Tuning a minibinder against a bacterial CENP-V/GFA domain

The target is a bacterial CENP-V/GFA domain-containing protein, possibly just one domain of it. Its binding site spans helices, strands and loops, and mixes hydrophobic side chains with polar and charged ones.

Target sequence: MDRDGGCLCGAIRYRLSGTFVDAGFCHCRLCQKSSGAPLMAWLTLPAGGFEYLQGEASIFHSSESHQREFCSRCGTQLAFRLKQHATTVDVTLCSLDDSSAVAPQYHIWCRSKVGWLHIGDTLPQFPDAGPDA

Starting minibinder, 87 residues: GLLDGITIENLKEKAENYDEFIEKLEKPDEKSIKKLYVDMMEIFHGSFSRRHYRRMLKELGISEDNAEKLKSIFDAVQARYDKVMKQ

Structure prediction before any mutation:
Amino acid sequence: MDRDGGCLCGAIRYRLSGTFVDAGFCHCRLCQKSSGAPLMAWLTLPAGGFEYLQGEASIFHSSESHQREFCSRCGTQLAFRLKQHATTVDVTLCSLDDSSAVAPQYHIWCRSKVGWLHIGDTLPQFPDAGPDA
Amino acid sequence: GLLDGITIENLKEKAENYDEFIEKLEKPDEKSIKKLYVDMMEIFHGSFSRRHYRRMLKELGISEDNAEKLKSIFDAVQARYDKVMKQ
């Protein structure tokens, strides 16, 4: 099923197609710093299923291996993947037009969860990256 | 050098030089610690590494002993990062 999304200002649009791998909440310090929020929700899919339809995302080379893609006009974070040879891409779940369409299935990096945030769901909470699939 | 960064491609080298890596981490260099932490976290944040870590280690020819050394390296980087960020 195809799903569309984009940044806050509308300059960048994308489409997700095909089968998704999963979705989850990440509480790590990098997600906190990059978003300014206590956590980020991510949708993971095969890289071939992610296509920009409009606009050009800006690239922050956030580490030796990975990049974070965002809209330079409005700041919306859009995607996270290996710089080269990515087989998957993480897409910010809340940049989807219908952000409720795919529900996260777990919390990772809960060792960095801010103390004032209360998790009210019953999803698995992992202190680190969690178990291998 | 060993503290220049962590990539998927250099994980085996880090494990094979475990003693030297740990020794160098004992003298904190705030910039190096921050960079290593960011590199490490993004490897484990990425869906490929998070879901396929054991397969990745096998494909890199990393033994079970070296896999444990990598875990200890990551724990050490985490601990040094926590100290740096406290003040």
């Amino acid at each position: 099923m195809d799903r569309d999304g984009g940044c806050l200002c509308g300059a960048i649009r994308y489409r997700l197609s095909g089968t998704f791998v999963d979705a989850g909440f990440c509480h790590c310090r990098l997600c906190q710093k990059s978003s300014g929020a206590p956590l980020m929700a991510w949708l993971t899919l095969p890289a071939g299923g992610f296509e920009y339809l409009q606009g050009e995302a800006s690239i922050f080379h956030s580490s030796e291996s990975h990049q974070r893609e965002f809209c330079s006009r409005c700041g919306t974070q859009l995607a996270f993947r290996l710089k080269q040879h990515a087989t998957t891409v993480d897409v910010t779940l809340c940049s989807l037009d219908d952000s409720s369409a795919v529900a996260p299935q777990y919390h990772i990096w809960c060792r960095s969860k801010v103390g004032w945030l209360h998790i009210g769901d019953t999803l698995p909470q992992f202190p680190d990256a969690g178990p291998d699939a | 050098g060993l503290l220049d960064g962590i990539t998927i491609e250099n994980l085996k080298e880090k494990a094979e030089n475990y003693d030297e890596f740990i020794e160098k981490l004992e003298k904190p260099d705030e910039k190096s610690i921050k960079k290593l932490y960011v590199d490490m976290m993004e490897i484990f944040h990425g869906s490929f590494s998070r879901r396929h870590y054991r397969r990745m280690l096998k494909e890199l020819g990393i033994s079970e002993d070296n896999a444990e050394k990598l875990k200890s390296i990551f724990d050490a980087v985490q601990a040094r990062y926590d100290k740096v960020m406290k003040q």

Every structure and outcome here is a computational prediction, with no experiment to confirm it. Each step changes the best design so far, called the parent, and is compared with it.

Q: Which way does predicted affinity move with S49G?

A: Upward, so it is carried forward. Neither residue at this binder loop position makes steady target contact, and binder F44 and H45 actually lose contacts. Glycine may let the loop bend more comfortably, but the contacts don't explain the gain.

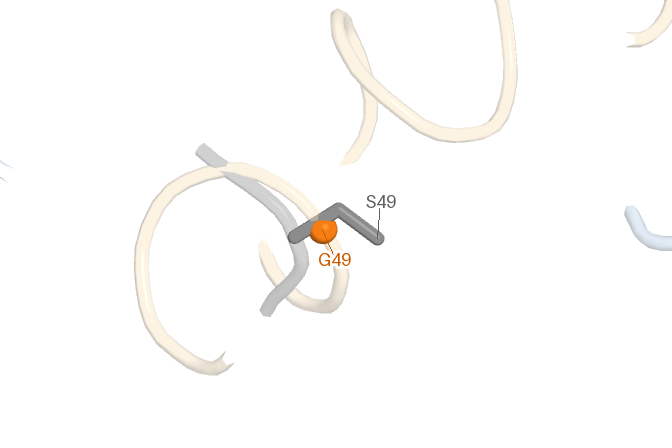
S49G, with the old side chain gray and the new residue orange; target residues, blue in close-ups, are too distant to appear here. Here and below, any dashes link polar atoms that lie close in one sampled model; a bond that most other predictions lack is treated as absent in the text.

Q: How does T7S/R55K alter the modelled interaction?

A: It enhances it, and both substitutions join the parent. In a binder loop, T7 rests against target E64, which the smaller serine only grazes. Position 55, in helix 3, has no steady target contact before or after. This step alone cannot divide the credit.

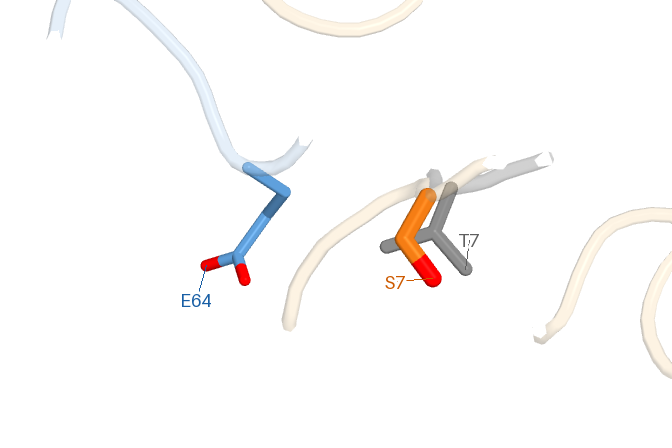
T7S beside target E64.

Q: Is M41H neutral for predicted binding?

A: No, it's detrimental, and M41 stays. From binder helix 2, methionine lies against target C28, L30 and W109, whereas histidine misses C28. A flexible, nonpolar chain probably fits this hydrophobic patch better than a polar ring.

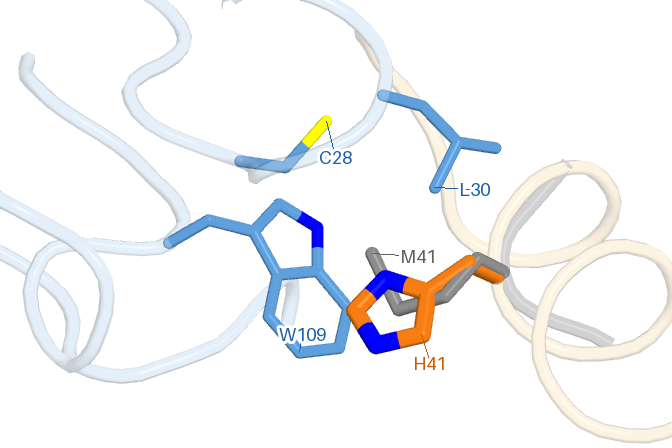
M41H with target C28, L30 and W109.

Q: Where does E42S take the expected affinity?

A: Sharply downward, so it is dropped. Binder E42, in helix 2, nestles against target L30, H66 and F80, hydrogen-bonds to S62 and S63, and forms a salt bridge with R68. Serine retains only links to S63 and H66, apparently lacking the reach and charge for the rest.

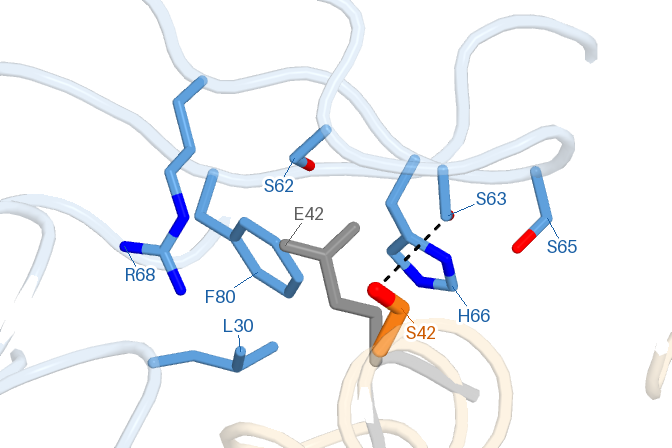
E42S with target L30, S62, S63, H66, R68 and F80.

Q: What does Q78E do to the computed interaction?

A: It leaves it about the same, and the parent keeps Q78. This glutamine in binder helix 4 touches target R111, and glutamate turns that contact into a salt bridge. The attraction may merely repay the cost of taking water away from the charges.

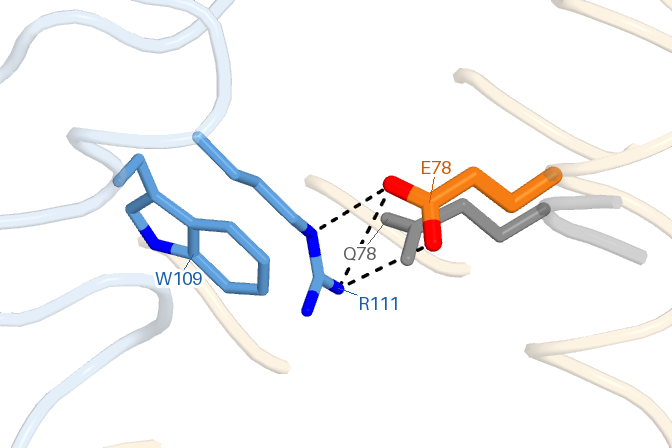
Q78E with target W109 and R111.

Q: Is S7T a neutral change for modelled binding?

A: No, it's detrimental, so S7 remains. Threonine restores the closer contact with target E64, yet more contact brings no benefit. Because binder K55 is still present, this reversal suggests that serine contributed to the earlier paired gain.

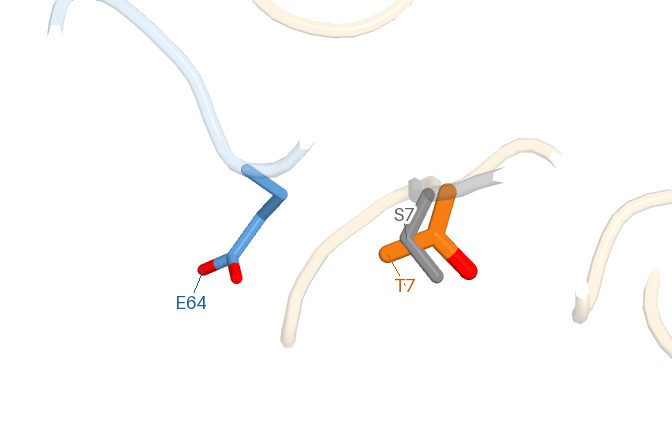
S7T beside target E64.

Q: In which direction does I43R move predicted affinity?

A: Downward, and I43 is kept. This helix 2 isoleucine only brushes target S65 and H66. Arginine sits more firmly against S65, but binder H45 trades target C26 for W109, and binder F74 loses W109. The long, charged side chain may unsettle the surrounding fit.

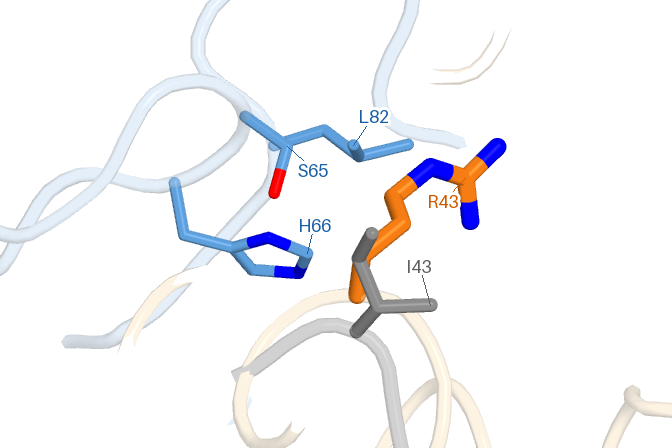
I43R with target S65, H66 and L82.

Q: How does I6M/R50E change the predicted interaction?

A: It greatly diminishes it, and neither substitution is kept. Binder loop position 6 skims target E64 either way. R50, in another binder loop, lies against target Y106, I108 and A129, while glutamate finds no steady partner. Reversing the charge near acidic target D22 is the likelier culprit, though the substitutions are not tested separately.

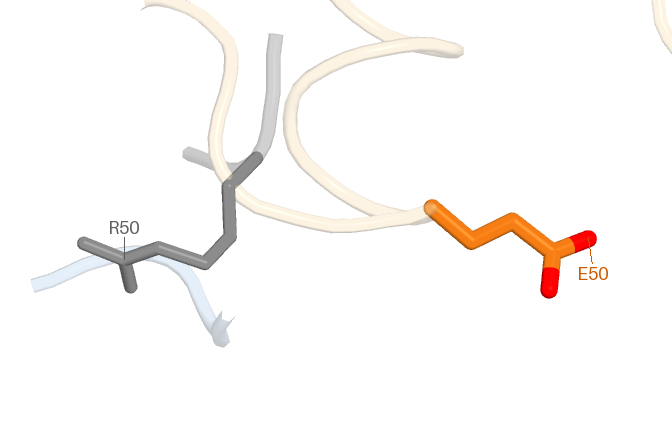
R50E, with the old binder laid onto the new pose and no target residue close enough to draw.

Q: Is H45I neutral as far as computed binding goes?

A: No, it's beneficial, and it enters the parent. Histidine in binder helix 2 contacts target C26, C31 and F80; isoleucine contacts C26, C28 and F80. A nonpolar side chain plausibly suits these sulfur-containing and aromatic neighbours better. Among other shifts, binder F44 regains target W109 and A129, and binder R50 gains a hydrogen bond to target T44.

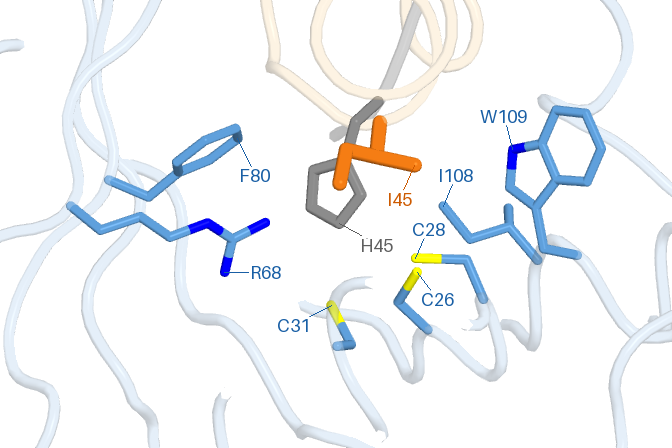
H45I with nearby target residues, including C26, C28, C31 and F80.

Q: Which way does expected affinity go with E42Y?

A: Far downward, so E42 stays. Tyrosine is bulky and lacks the charge that pairs glutamate with target R68, which may explain the drop. The variant cannot be placed reliably on the target, so its contacts are unknown.

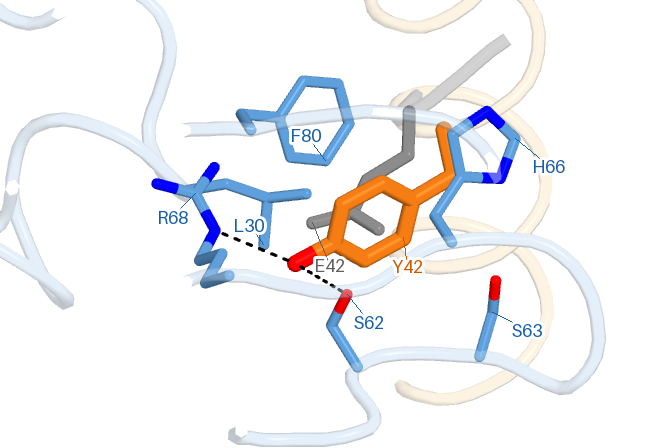
E42Y with target L30, S62, S63, H66, R68 and F80.

Q: How does D39E affect the modelled interaction?

A: It weakens it severely and is discarded. Aspartate in binder helix 2 hydrogen-bonds to the backbone of target E64 despite their like charges. Glutamate keeps that repulsion, loses the bond and leans on target S63, while binder K35 loses its salt bridge to E64. One extra methylene seems enough to spoil the geometry.

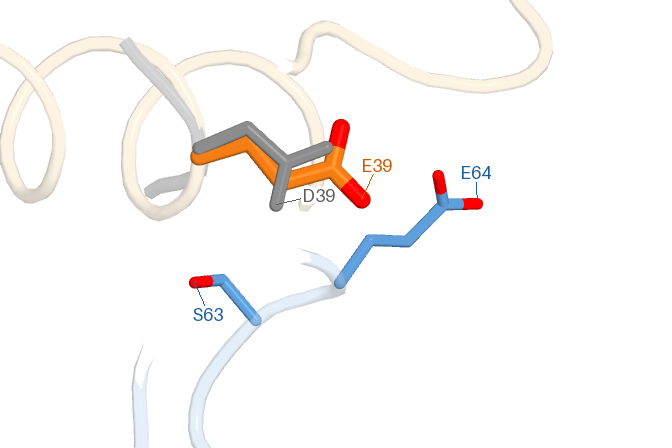
D39E with target S63 and E64.

Q: Is E42H a neutral substitution for predicted binding?

A: No, it's highly detrimental, and the parent stands. Histidine still touches target S62, S63, H66 and F80 and hydrogen-bonds to S62. However, it gives up the L30 contact, the S63 hydrogen bond and the R68 salt bridge. Filling the space is apparently not enough.

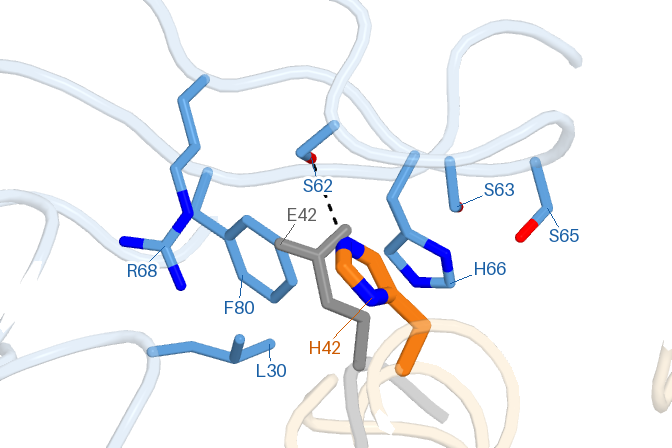
E42H with target L30, S62, S63, H66, R68 and F80.

Q: Where does computed affinity move with Y53F?

A: Downward, so Y53 remains in binder helix 3. Both residues hydrogen-bond through their backbone to target D132, so direct contacts don't explain why the hydroxyl matters. The effect may be indirect, as binder F44 and R51 lose touch with target A129 and G130, respectively.

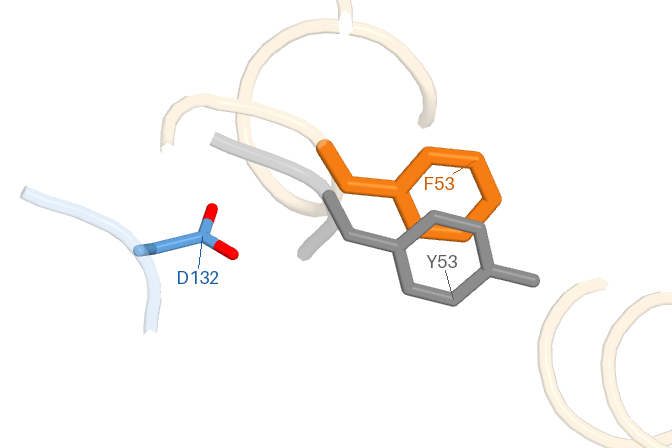
Y53F beside target D132.

Q: How does F44I alter the expected interaction?

A: It diminishes it, and F44 is retained. The ring in binder helix 2 spans target W109 and A129, while isoleucine reaches only W109. Neighbouring binder I45 also loses target C26. A broad aromatic face probably covers this surface better.

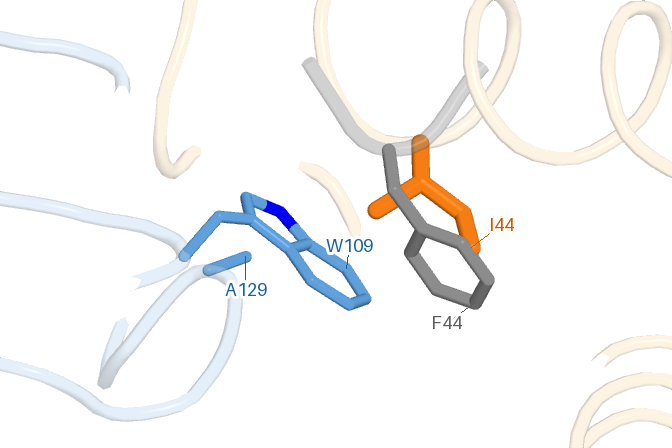
F44I with target W109 and A129.

Q: Is E42Q neutral for modelled binding?

A: No, it's strongly detrimental and is set aside. Glutamine has nearly glutamate's shape but cannot form the salt bridge with target R68, which points to charge as the missing ingredient. The predicted arrangement is too uncertain to show new contacts.

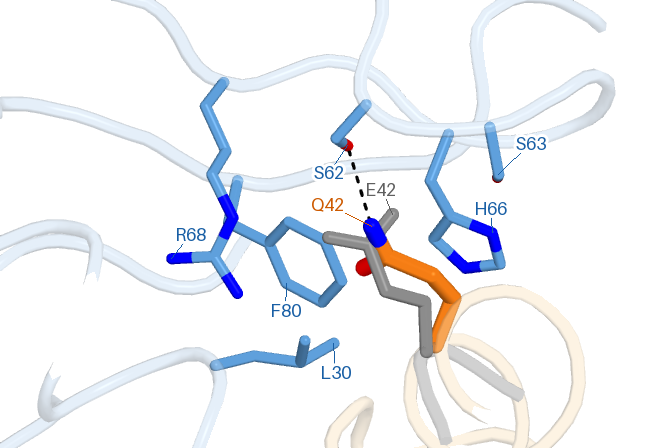
E42Q with target L30, S62, S63, H66, R68 and F80.

Q: Which direction does predicted affinity take with G46K?

A: Downward, so G46 stays. This binder loop glycine makes only glancing contact with target H66, F80 and D90. Lysine adds salt bridges to target D22 and D90 and hydrogen bonds to T44 and Y106. Yet binder R50 already uses those partners in the parent, and binder F44 now loses target W109 and A129. Crowded charges and lost packing may outweigh the new bonds.

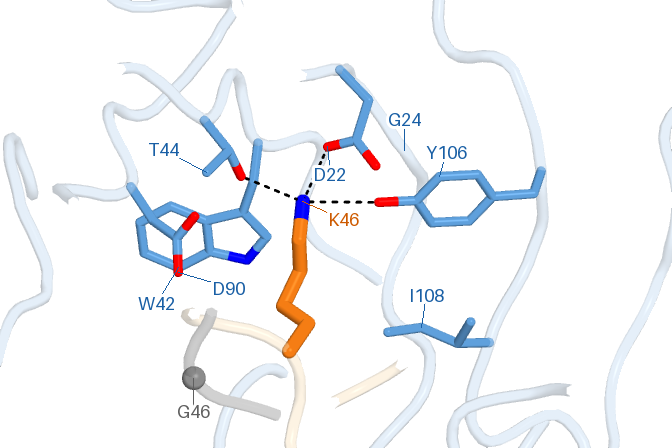
G46K with nearby target residues, including D22, T44, D90 and Y106.

Q: What does R51K do to the computed interaction?

A: It greatly diminishes it, and R51 is kept. This binder loop arginine lies along target Y106, F126, G130 and A133, and hydrogen-bonds with the target backbone at A129, P131 and A133. Lysine keeps only the A133 contact and forms a salt bridge with target D22. Arginine's flat, hydrogen-bonding tip seems to matter beyond its charge.

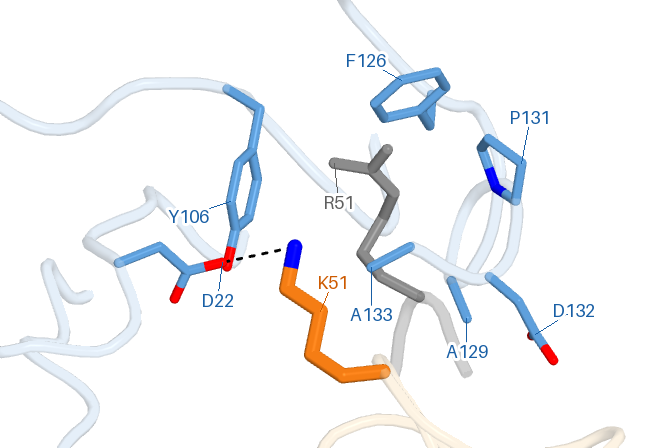
R51K with nearby target residues, including D22, Y106, F126, P131 and A133.

The best design carries T7S/H45I/S49G/R55K. Its predicted binding is far better than that of the starting design, and its interface is modelled with confidence.

Final sequence: GLLDGISIENLKEKAENYDEFIEKLEKPDEKSIKKLYVDMMEIFIGSFGRRHYRKMLKELGISEDNAEKLKSIFDAVQARYDKVMKQ

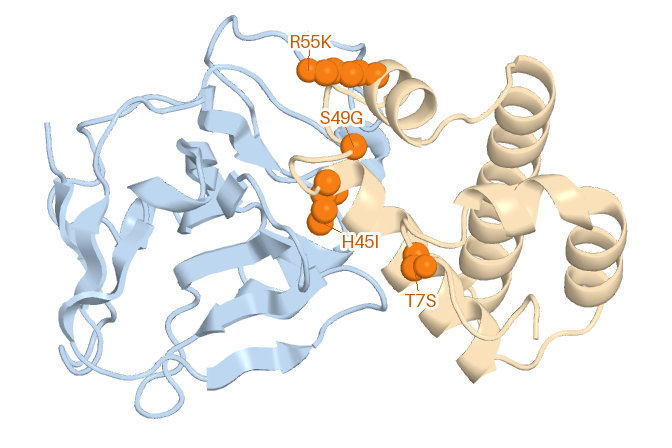
The final complex, with the target pale blue, the binder pale orange and side chains that differ from the start as orange spheres.

For this target, the predictions favor an interface carried by binder helix 2 and the loop after it. They want glutamate at binder position 42, facing target S62, S63 and R68, and a short aspartate at 39, which joins binder K35 in holding target E64. Nonpolar binder M41, F44 and I45 suit the target patch of C26, C28, L30, F80 and W109. In the loop, arginine is favored at 51 and probably at 50, both against target Y106, while the backbone of binder residues 53 to 55 holds target D132. Binder S7, G49 and Y53 are also preferred, for less obvious reasons.

The predictions argue against removing the charge at binder position 42, lengthening 39, placing histidine at 41 or 45, or adding long, positive side chains at 43 or 46. They also counsel caution with swaps that look conservative, such as R51K, and with new salt bridges that come at the expense of existing packing.